Client: My target is a bacteriocin immunity protein: MLEKFITKHDEIITVLKNLYTSFTKVQIKAYLPLEQTILKVIAKAENNDDAAAWSNKLVMYLQSQIVLKQIPITKEQDTLINSLSEQCKNTNLNYVYLSPVDDSLQFD

The starting design is an 89-residue minibinder: EKFLFKEFIEYLENPAGDEEELEKILLEAVDVALEYLKEKIKETKKTDPKKYKIYKERYEILLAIKPSSDKNLKMAIDLIKRILRLLIQ

In silico complex, binder last:
Amino acid sequence: MLEKFITKHDEIITVLKNLYTSFTKVQIKAYLPLEQTILKVIAKAENNDDAAAWSNKLVMYLQSQIVLKQIPITKEQDTLINSLSEQCKNTNLNYVYLSPVDDSLQFD
Amino acid sequence: EKFLFKEFIEYLENPAGDEEELEKILLEAVDVALEYLKEKIKETKKTDPKKYKIYKERYEILLAIKPSSDKNLKMAIDLIKRILRLLIQ
């Protein structure tokens, strides 16, 4: 089966959904805030918001939470976060207020 | 200062030394960025509330990373590089 047109937008949504599943299938309570935030970003991307910009914010939030709270993650989760980070790292976006701790409101 | 942040990013992308040297360069990059952000926080506190909040948030993230990076070092390095890139903008 040949796919002729895959946009950057669609690639990001695919990684976001795989990332979401990689957290939800493990069913750890510490993952719940991360899962909810990923889901909010998926909803924004599917609603034609700037997927790269929101993913860039998401990666910074996830990295902050995982590093600062020392949340154990799987190799799959790590690989997917790295992939998302590489896909959105060159997004030249406006500064948006970011808080690494308990500030999931930035994604509402 | 942008020149220093660019050099730190380049090293962190392709570290030449061992893990001990990488950790030292990483901590130096964090310390330089923290001093830069202290200066920007002071400059904006009364004059630009929007930028003040941004600089303060970045300062607090970097300050908290130093004691917490041991378990997720690769991810911490990527986070620090992202913050350095934002400071270059």

Where do they meet?

Consultant: Mostly along binder helix 4. Its Met75, Ala76 and Leu79 cover a helical patch around target Gln63, Ser64 and Val67, and its Leu86 rests on target Met60. Binder Asp78 hydrogen-bonds to target Gln63 and Ser85, and binder Arg82 to target Asn56 and Ser85. All structures and binding outcomes here are computed, not measured.

Client: What does Leu79→Met in binder helix 4 do?

Consultant: It comes out behind the starting design in the prediction. Methionine keeps leucine's contacts with target Gln63 and Ser64 and adds Val67, but binder Met75 loses target Ile81. The more flexible side chain may hold the helix less firmly.

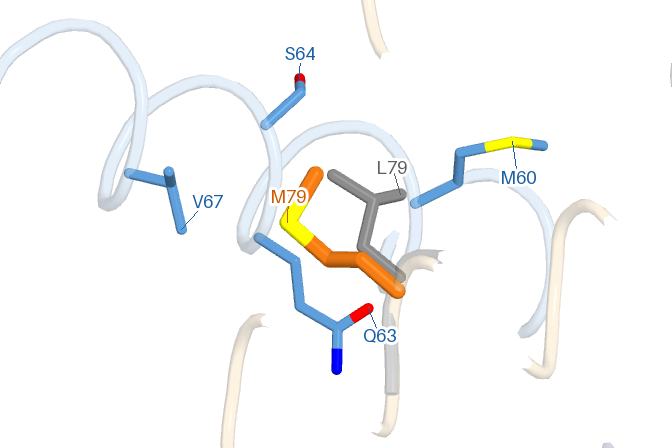
Leu79→Met, with the old side chain gray, the new one orange, and target Met60, Gln63, Ser64 and Val67 blue. Only one of the repeated predictions is pictured each time, with dashes for its possible hydrogen bonds; the text follows the consensus of the predictions, so the two can differ.

Client: And Ile61→Trp in helix 3 with Asp78→His in helix 4?

Consultant: The pair is predicted to impair binding severely, leaving no reliable placement on the target. Binder Ile61 only grazes target Ser64, while binder Asp78 bonds to target Gln63 and Ser85. Added bulk or disrupted hydrogen bonding could be responsible.

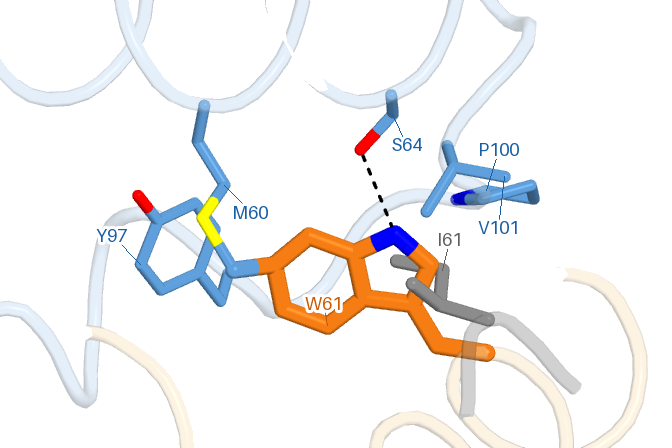
Ile61→Trp beside target Met60, Ser64, Tyr97 and Pro100.

Client: What about Ile54→Met in helix 3?

Consultant: It is predicted to be tolerated, with no real gain. Methionine reaches target Tyr97 where isoleucine has no stable partner, but this loop contact seems to add little. The starting design remains the current lead.

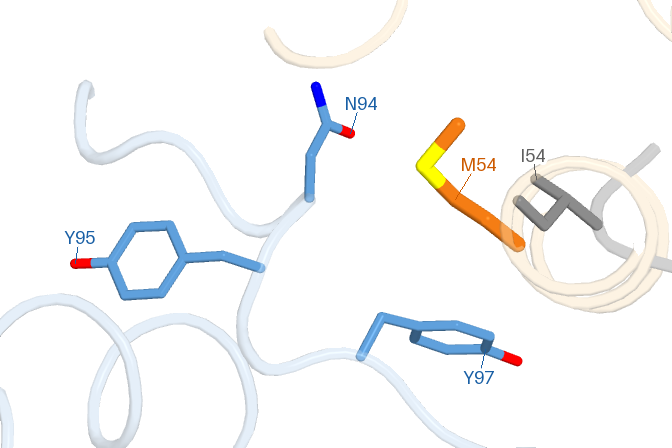
Ile54→Met near target Asn94, Tyr95 and Tyr97.

Client: How does binder Asp78→Tyr fare?

Consultant: It underperforms badly in silico, and no dependable complex emerges. A large aromatic ring probably cannot reproduce the way the small carboxylate links target Gln63 and Ser85.

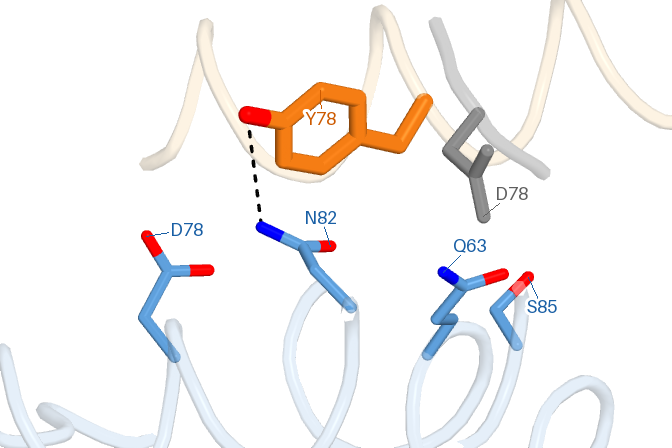
Binder Asp78→Tyr with target Gln63, Asp78, Asn82 and Ser85.

Client: Suppose the binder takes Lys53→Ile in helix 3, plus Lys74→Ala, Ile83→Phe and Leu86→Tyr in helix 4?

Consultant: That set comes out behind in the prediction. Binder Phe83 leans more fully on target Met60, but binder Tyr86 leaves that methionine for target Leu93. Binder Ile53 only brushes target Pro100, and position 74 has no lasting contact either way. The rings may fit poorly around Met60, though no mutation is isolated.

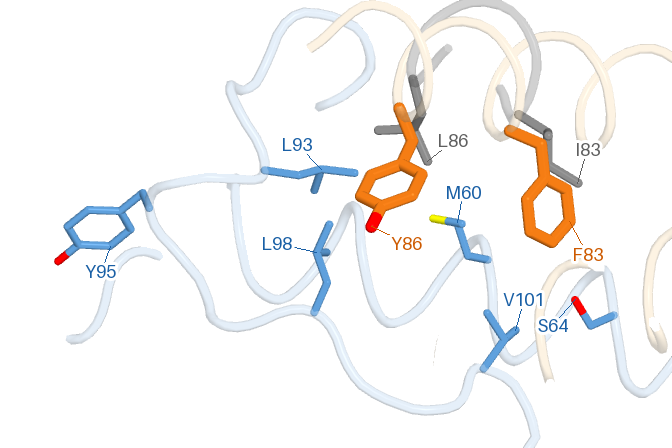
Leu86→Tyr and Ile83→Phe near target Met60, Ser64 and Leu93.

Client: What happens with Met75→Ile and Lys81→Ile in binder helix 4?

Consultant: Together they are predicted to improve binding, and this becomes the current lead. Binder Ile75 keeps target Gln63 but trades target Ile66, Val67 and Ile81 for target Ile73 and Asp78. The binder shifts, bringing its Ile61 onto target Ser64 and its Ile65 and Leu79 onto target Val67. That broader packing may explain the gain. Binder position 81 has no steady partner before or after, but could contribute indirectly.

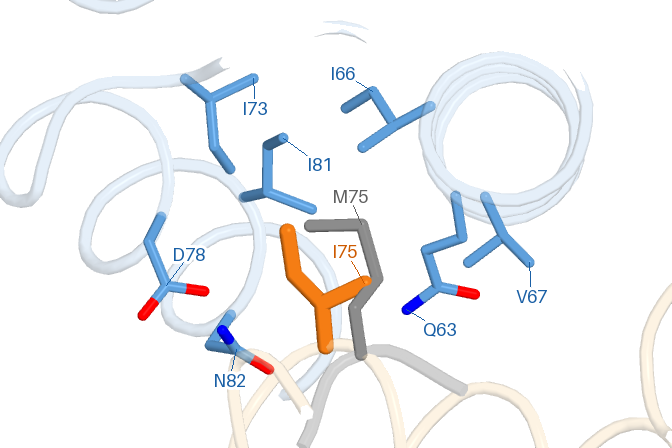
Met75→Ile among target Gln63, Ile66, Val67, Ile73 and Asp78.

Client: And Pro67→Glu in binder helix 3?

Consultant: It outperforms the current lead in silico and is carried forward. Neither residue holds a target contact. Elsewhere, binder Lys74 meets target Asp78, and binder Ile75 exchanges target Gln63 for Ile66. Proline lacks the backbone hydrogen that helices use, so replacing it may steady helix 3.

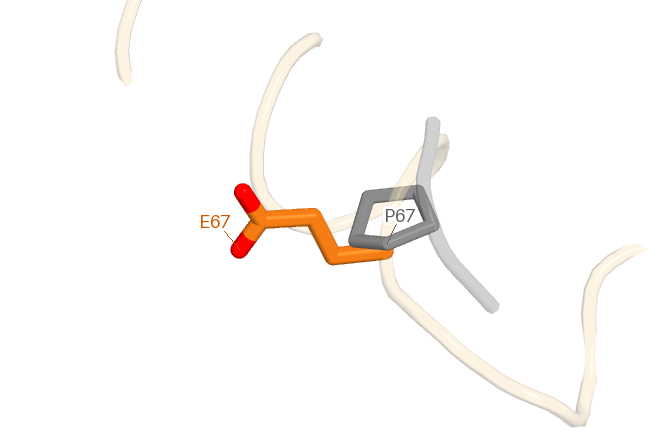
Pro67→Glu, with no target residue near enough to draw.

Client: What of Ile65→Leu in helix 3, with Leu73→His, Ile83→Ser and Leu86→Asn in helix 4?

Consultant: The combination is predicted to be highly damaging, with no trustworthy bound arrangement. In the current lead, binder Ile65 sits against target Val67, binder Leu73 against target Asp78, and binder Leu86 against target Met60, which binder Ile83 also skims. Making three of these polar probably strips away hydrophobic packing and may loosen the fold.

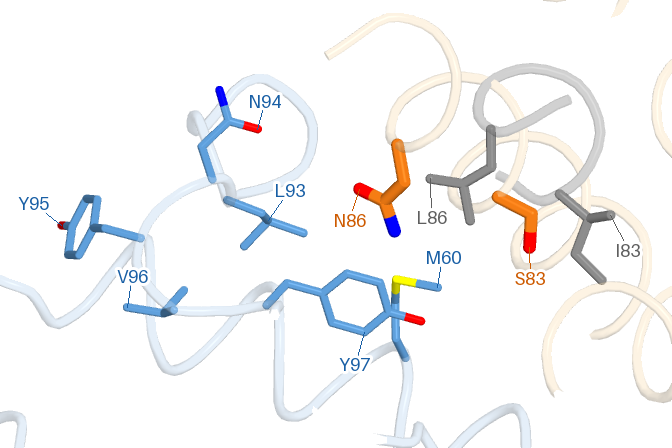
Leu86→Asn and Ile83→Ser near target Met60, Leu93 and Tyr97.

Client: How about binder Asp78→Leu?

Consultant: It comes out far behind in the prediction. Leucine touches target Asn82 and removes a possible repulsion from target Glu86, but forfeits the hydrogen bonds to target Gln63 and Ser85. Since leucine is close to aspartate in shape, polar bonding appears to matter here, beyond size alone.

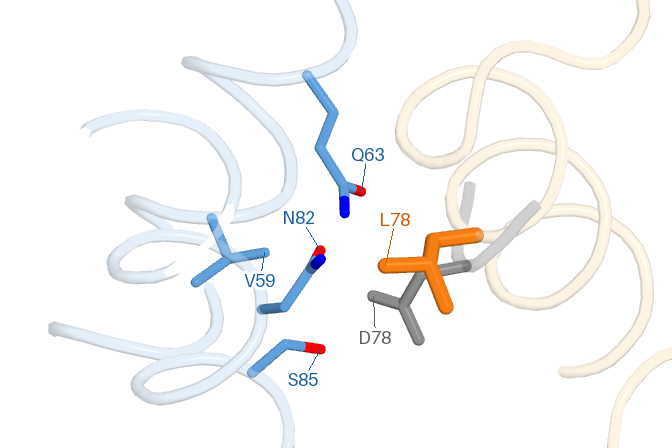
Binder Asp78→Leu facing target Val59, Gln63, Asn82 and Ser85.

Client: And Leu86→Met in helix 4?

Consultant: The prediction is about level, so the current lead stays. Methionine lies against target Tyr97 instead of Met60. Binder Lys53 gains a salt bridge to target Asp102, but binder Glu57 approaches that same negative charge, so gains and losses may cancel.

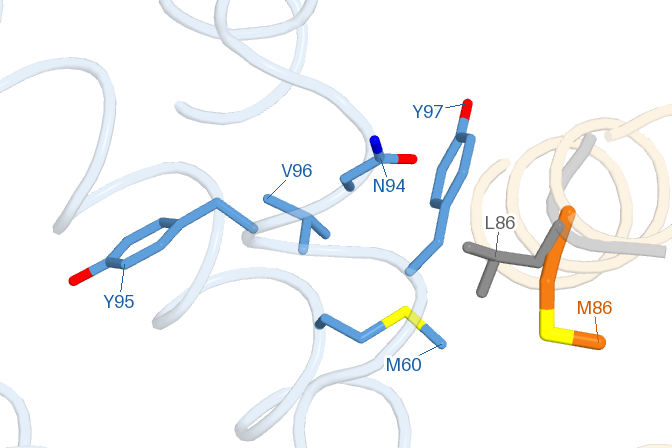
Leu86→Met with target Met60, Tyr95 and Tyr97.

Client: What about Arg58→Met and Glu60→Lys in helix 3, Asp70→Pro in the following loop, and Leu86→Ile?

Consultant: This set is predicted to be advantageous, and all four enter the current lead. Binder Ile86 preserves the packing on target Met60. Binder Met58 gives up a faint contact with target Tyr97, binder position 60 still grazes target Leu68, and binder Ile75 regains target Gln63 while losing Ile66 and Ile73. Binder Pro70 has no stable partner but might stiffen the loop. The contacts do not clearly explain the gain.

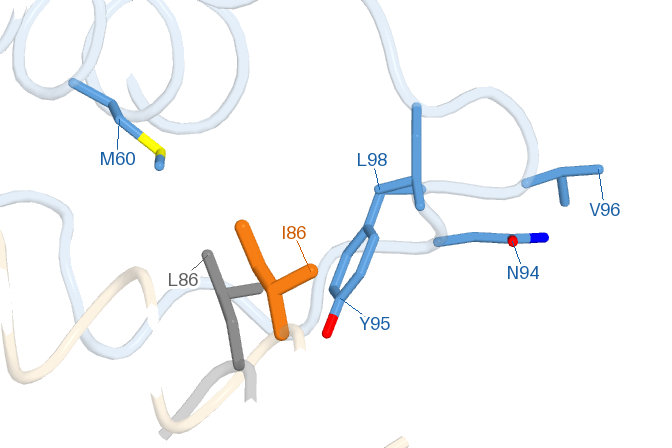
Leu86→Ile beside target Met60, Tyr95 and Leu98.

Client: Take Lys50→Ala and Glu57→Lys in helix 3, Asn72→Ser in the loop, and Ile83→Trp in helix 4. What follows?

Consultant: The design underperforms in silico, despite plausible contacts. Binder Lys57 removes a like-charge pairing with target Asp102 and meets target Val101, while binder Trp83 reaches target Pro100. Binder Ser72 swaps packing on target Ile73 for a hydrogen bond to target Asp78, and binder Ala50 drops weak loop contacts. Binder Leu79 also loses target Met60, perhaps because tryptophan crowds that area.

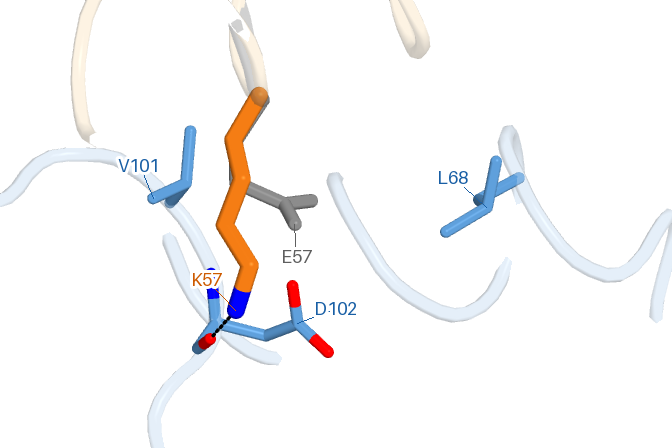
Glu57→Lys near target Leu68, Val101 and Asp102.

Client: What does Arg82→Asn in binder helix 4 do?

Consultant: It is predicted to impair binding. Arginine lays its long stem across target Val59 and Met60 and hydrogen-bonds to target Asn56 and Ser85. Asparagine retains Met60 and bonds to target Gln63 instead, and the binder shifts. It seems too short to span the original partners.

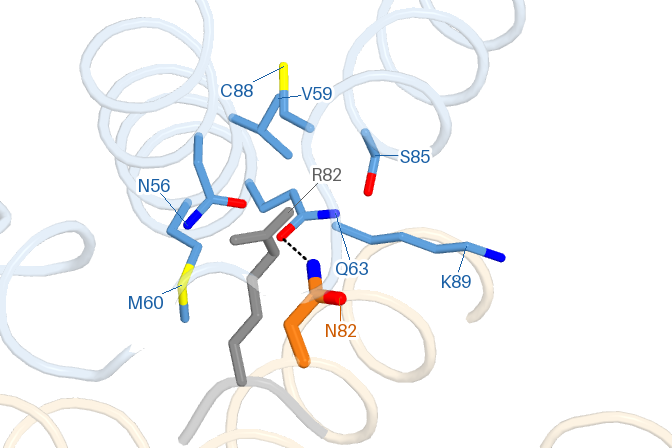
Arg82→Asn with target Asn56, Met60, Gln63 and Ser85.

Client: And Lys53→Tyr and Glu57→Lys in helix 3, with Leu79→Ile and Arg82→Phe in helix 4?

Consultant: These come out far behind in the prediction, without a credible docked structure. Phenylalanine cannot supply arginine's hydrogen bonds, and isoleucine may fit differently where binder Leu79 covers target Met60, Gln63 and Val67. Binder Lys53's contact with target Pro100 is also at stake, so the cause cannot be pinned down.

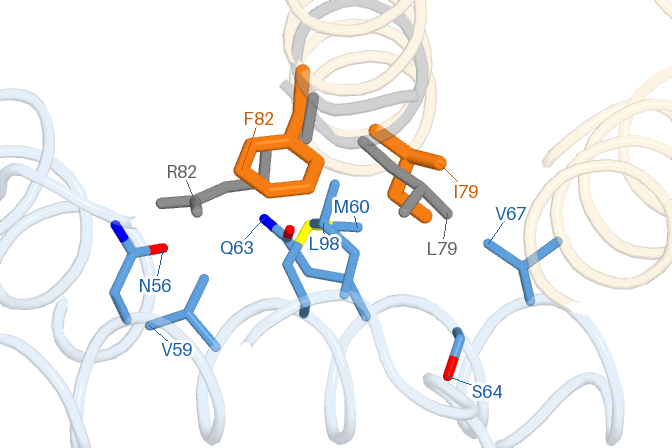
Arg82→Phe and Leu79→Ile facing target Asn56, Met60, Gln63 and Val67.

Client: How about Lys51→Ala in helix 3, with Asp78→Ser, Leu79→Arg and Ile86→Val in helix 4?

Consultant: They are predicted to be very damaging, and the binder's placement becomes uncertain. Serine may fall short of target Gln63 and Ser85, arginine brings charge to a largely nonpolar patch, and valine offers target Met60 less surface. Binder Lys51 has no regular target contact, making the helix 4 mutations likelier causes.

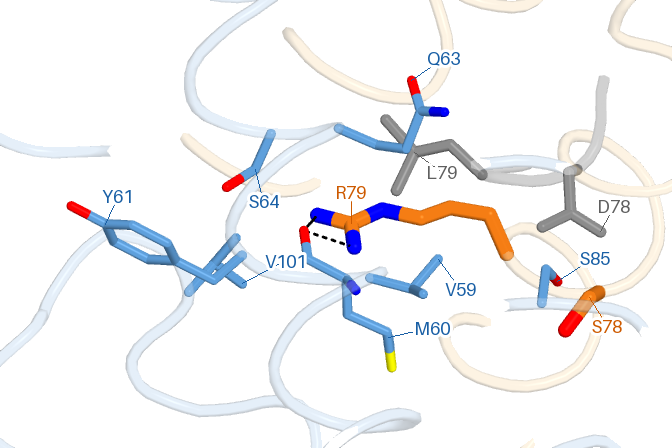
Leu79→Arg and Asp78→Ser opposite target Met60, Gln63, Ser64 and Ser85.

Client: What if Val30→Ala in binder helix 2 accompanies Arg82→Asn?

Consultant: That underperforms the current lead by a wide margin in silico. The asparagine again contacts target Met60 and Gln63, but now binder Asp78 loses its bonds to target Gln63 and Ser85. Position 30 has no steady target contact, yet the result is poorer than with Arg82→Asn alone, so alanine may weaken the fold supporting helix 4.

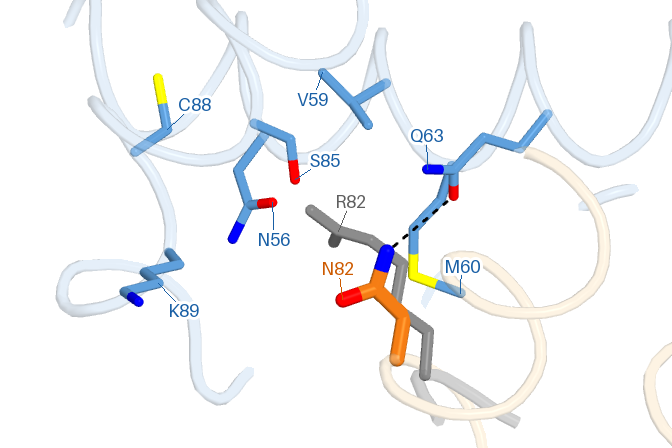
Arg82→Asn among target Asn56, Val59, Met60, Gln63 and Ser85.

Client: And Lys74→Ser in helix 4?

Consultant: It is predicted to be tolerated, without displacing the current lead. Lysine's packing against target Asn82 gives way to hydrogen bonds with target Asp78 and Asn82. These may merely replace bonds to water.

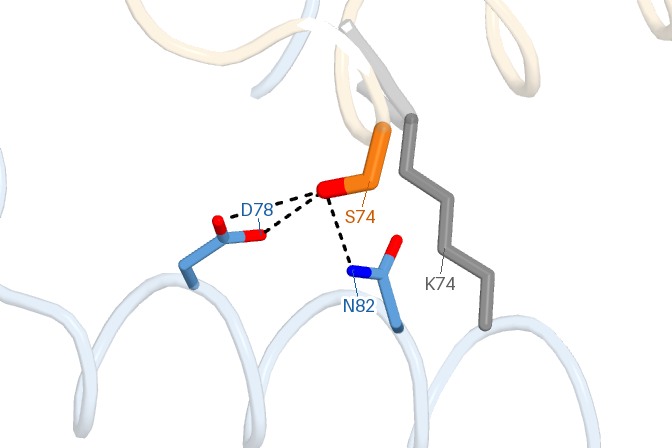
Lys74→Ser beside target Asp78 and Asn82.

Client: What about Glu57→Gln in helix 3, Ser68→Asp and Asn72→Gln in the loop, and Ile75→Val in helix 4?

Consultant: The prediction puts this design behind. Binder Gln57 meets target Pro100 and bonds to the backbone of target Val101, binder Gln72 adds target Ile66, and binder position 68 still just brushes target Gln70. Binder Val75 keeps target Gln63 but exchanges target Asp78 for Ile66. Valine may fill the space less well, though the contacts offer no clear explanation.

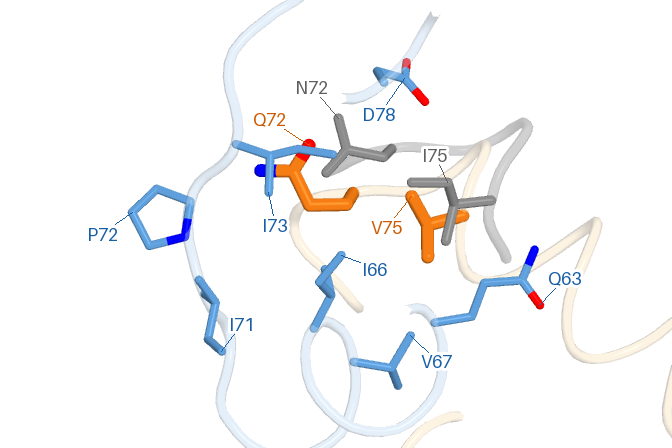
Ile75→Val and Asn72→Gln near target Gln63, Ile66, Ile73 and Asp78.

Client: Which design is best overall?

Consultant: The one carrying Arg58→Met, Glu60→Lys, Pro67→Glu, Asp70→Pro, Met75→Ile, Lys81→Ile and Leu86→Ile. It comes out far ahead of the start in the prediction, with a confidently modelled interface.

Its sequence is: EKFLFKEFIEYLENPAGDEEELEKILLEAVDVALEYLKEKIKETKKTDPKKYKIYKEMYKILLAIKESSPKNLKIAIDLIIRILRILIQ

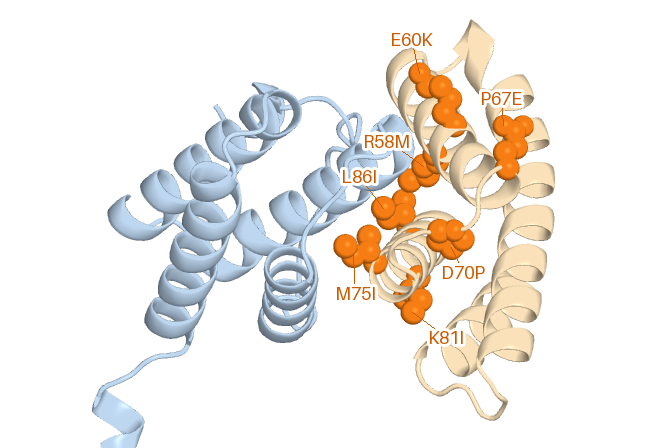
The final complex, with the target pale blue, the binder pale orange, and side chains that differ from the start as orange spheres.

Client: So what does this target want from a binder?

Consultant: The predictions favor a helix with two polar anchors flanked by aliphatic side chains. Binder Asp78 supplies a compact carboxylate for target Gln63 and Ser85, and binder Arg82 a long hydrogen-bond donor for target Asn56 and Ser85.

Around them, they favor binder Leu79 over target Met60, Gln63 and Val67, binder Ile75 against target Gln63 and Asp78, and isoleucine or leucine at binder position 86 on target Met60, with methionine tolerated. From helix 3, binder Ile61 and Ile65 extend the packing to target Ser64, Leu68 and Val67. Away from the interface, glutamate is preferred to proline at binder position 67.

The predictions disfavor replacing either anchor or putting methionine at binder position 79. Designs with aromatic or polar residues at binder positions 83 and 86 also fall behind, although those mutations always come with others. Extra contacts at the rim bring no dependable predicted benefit, so preserving the central ones comes first.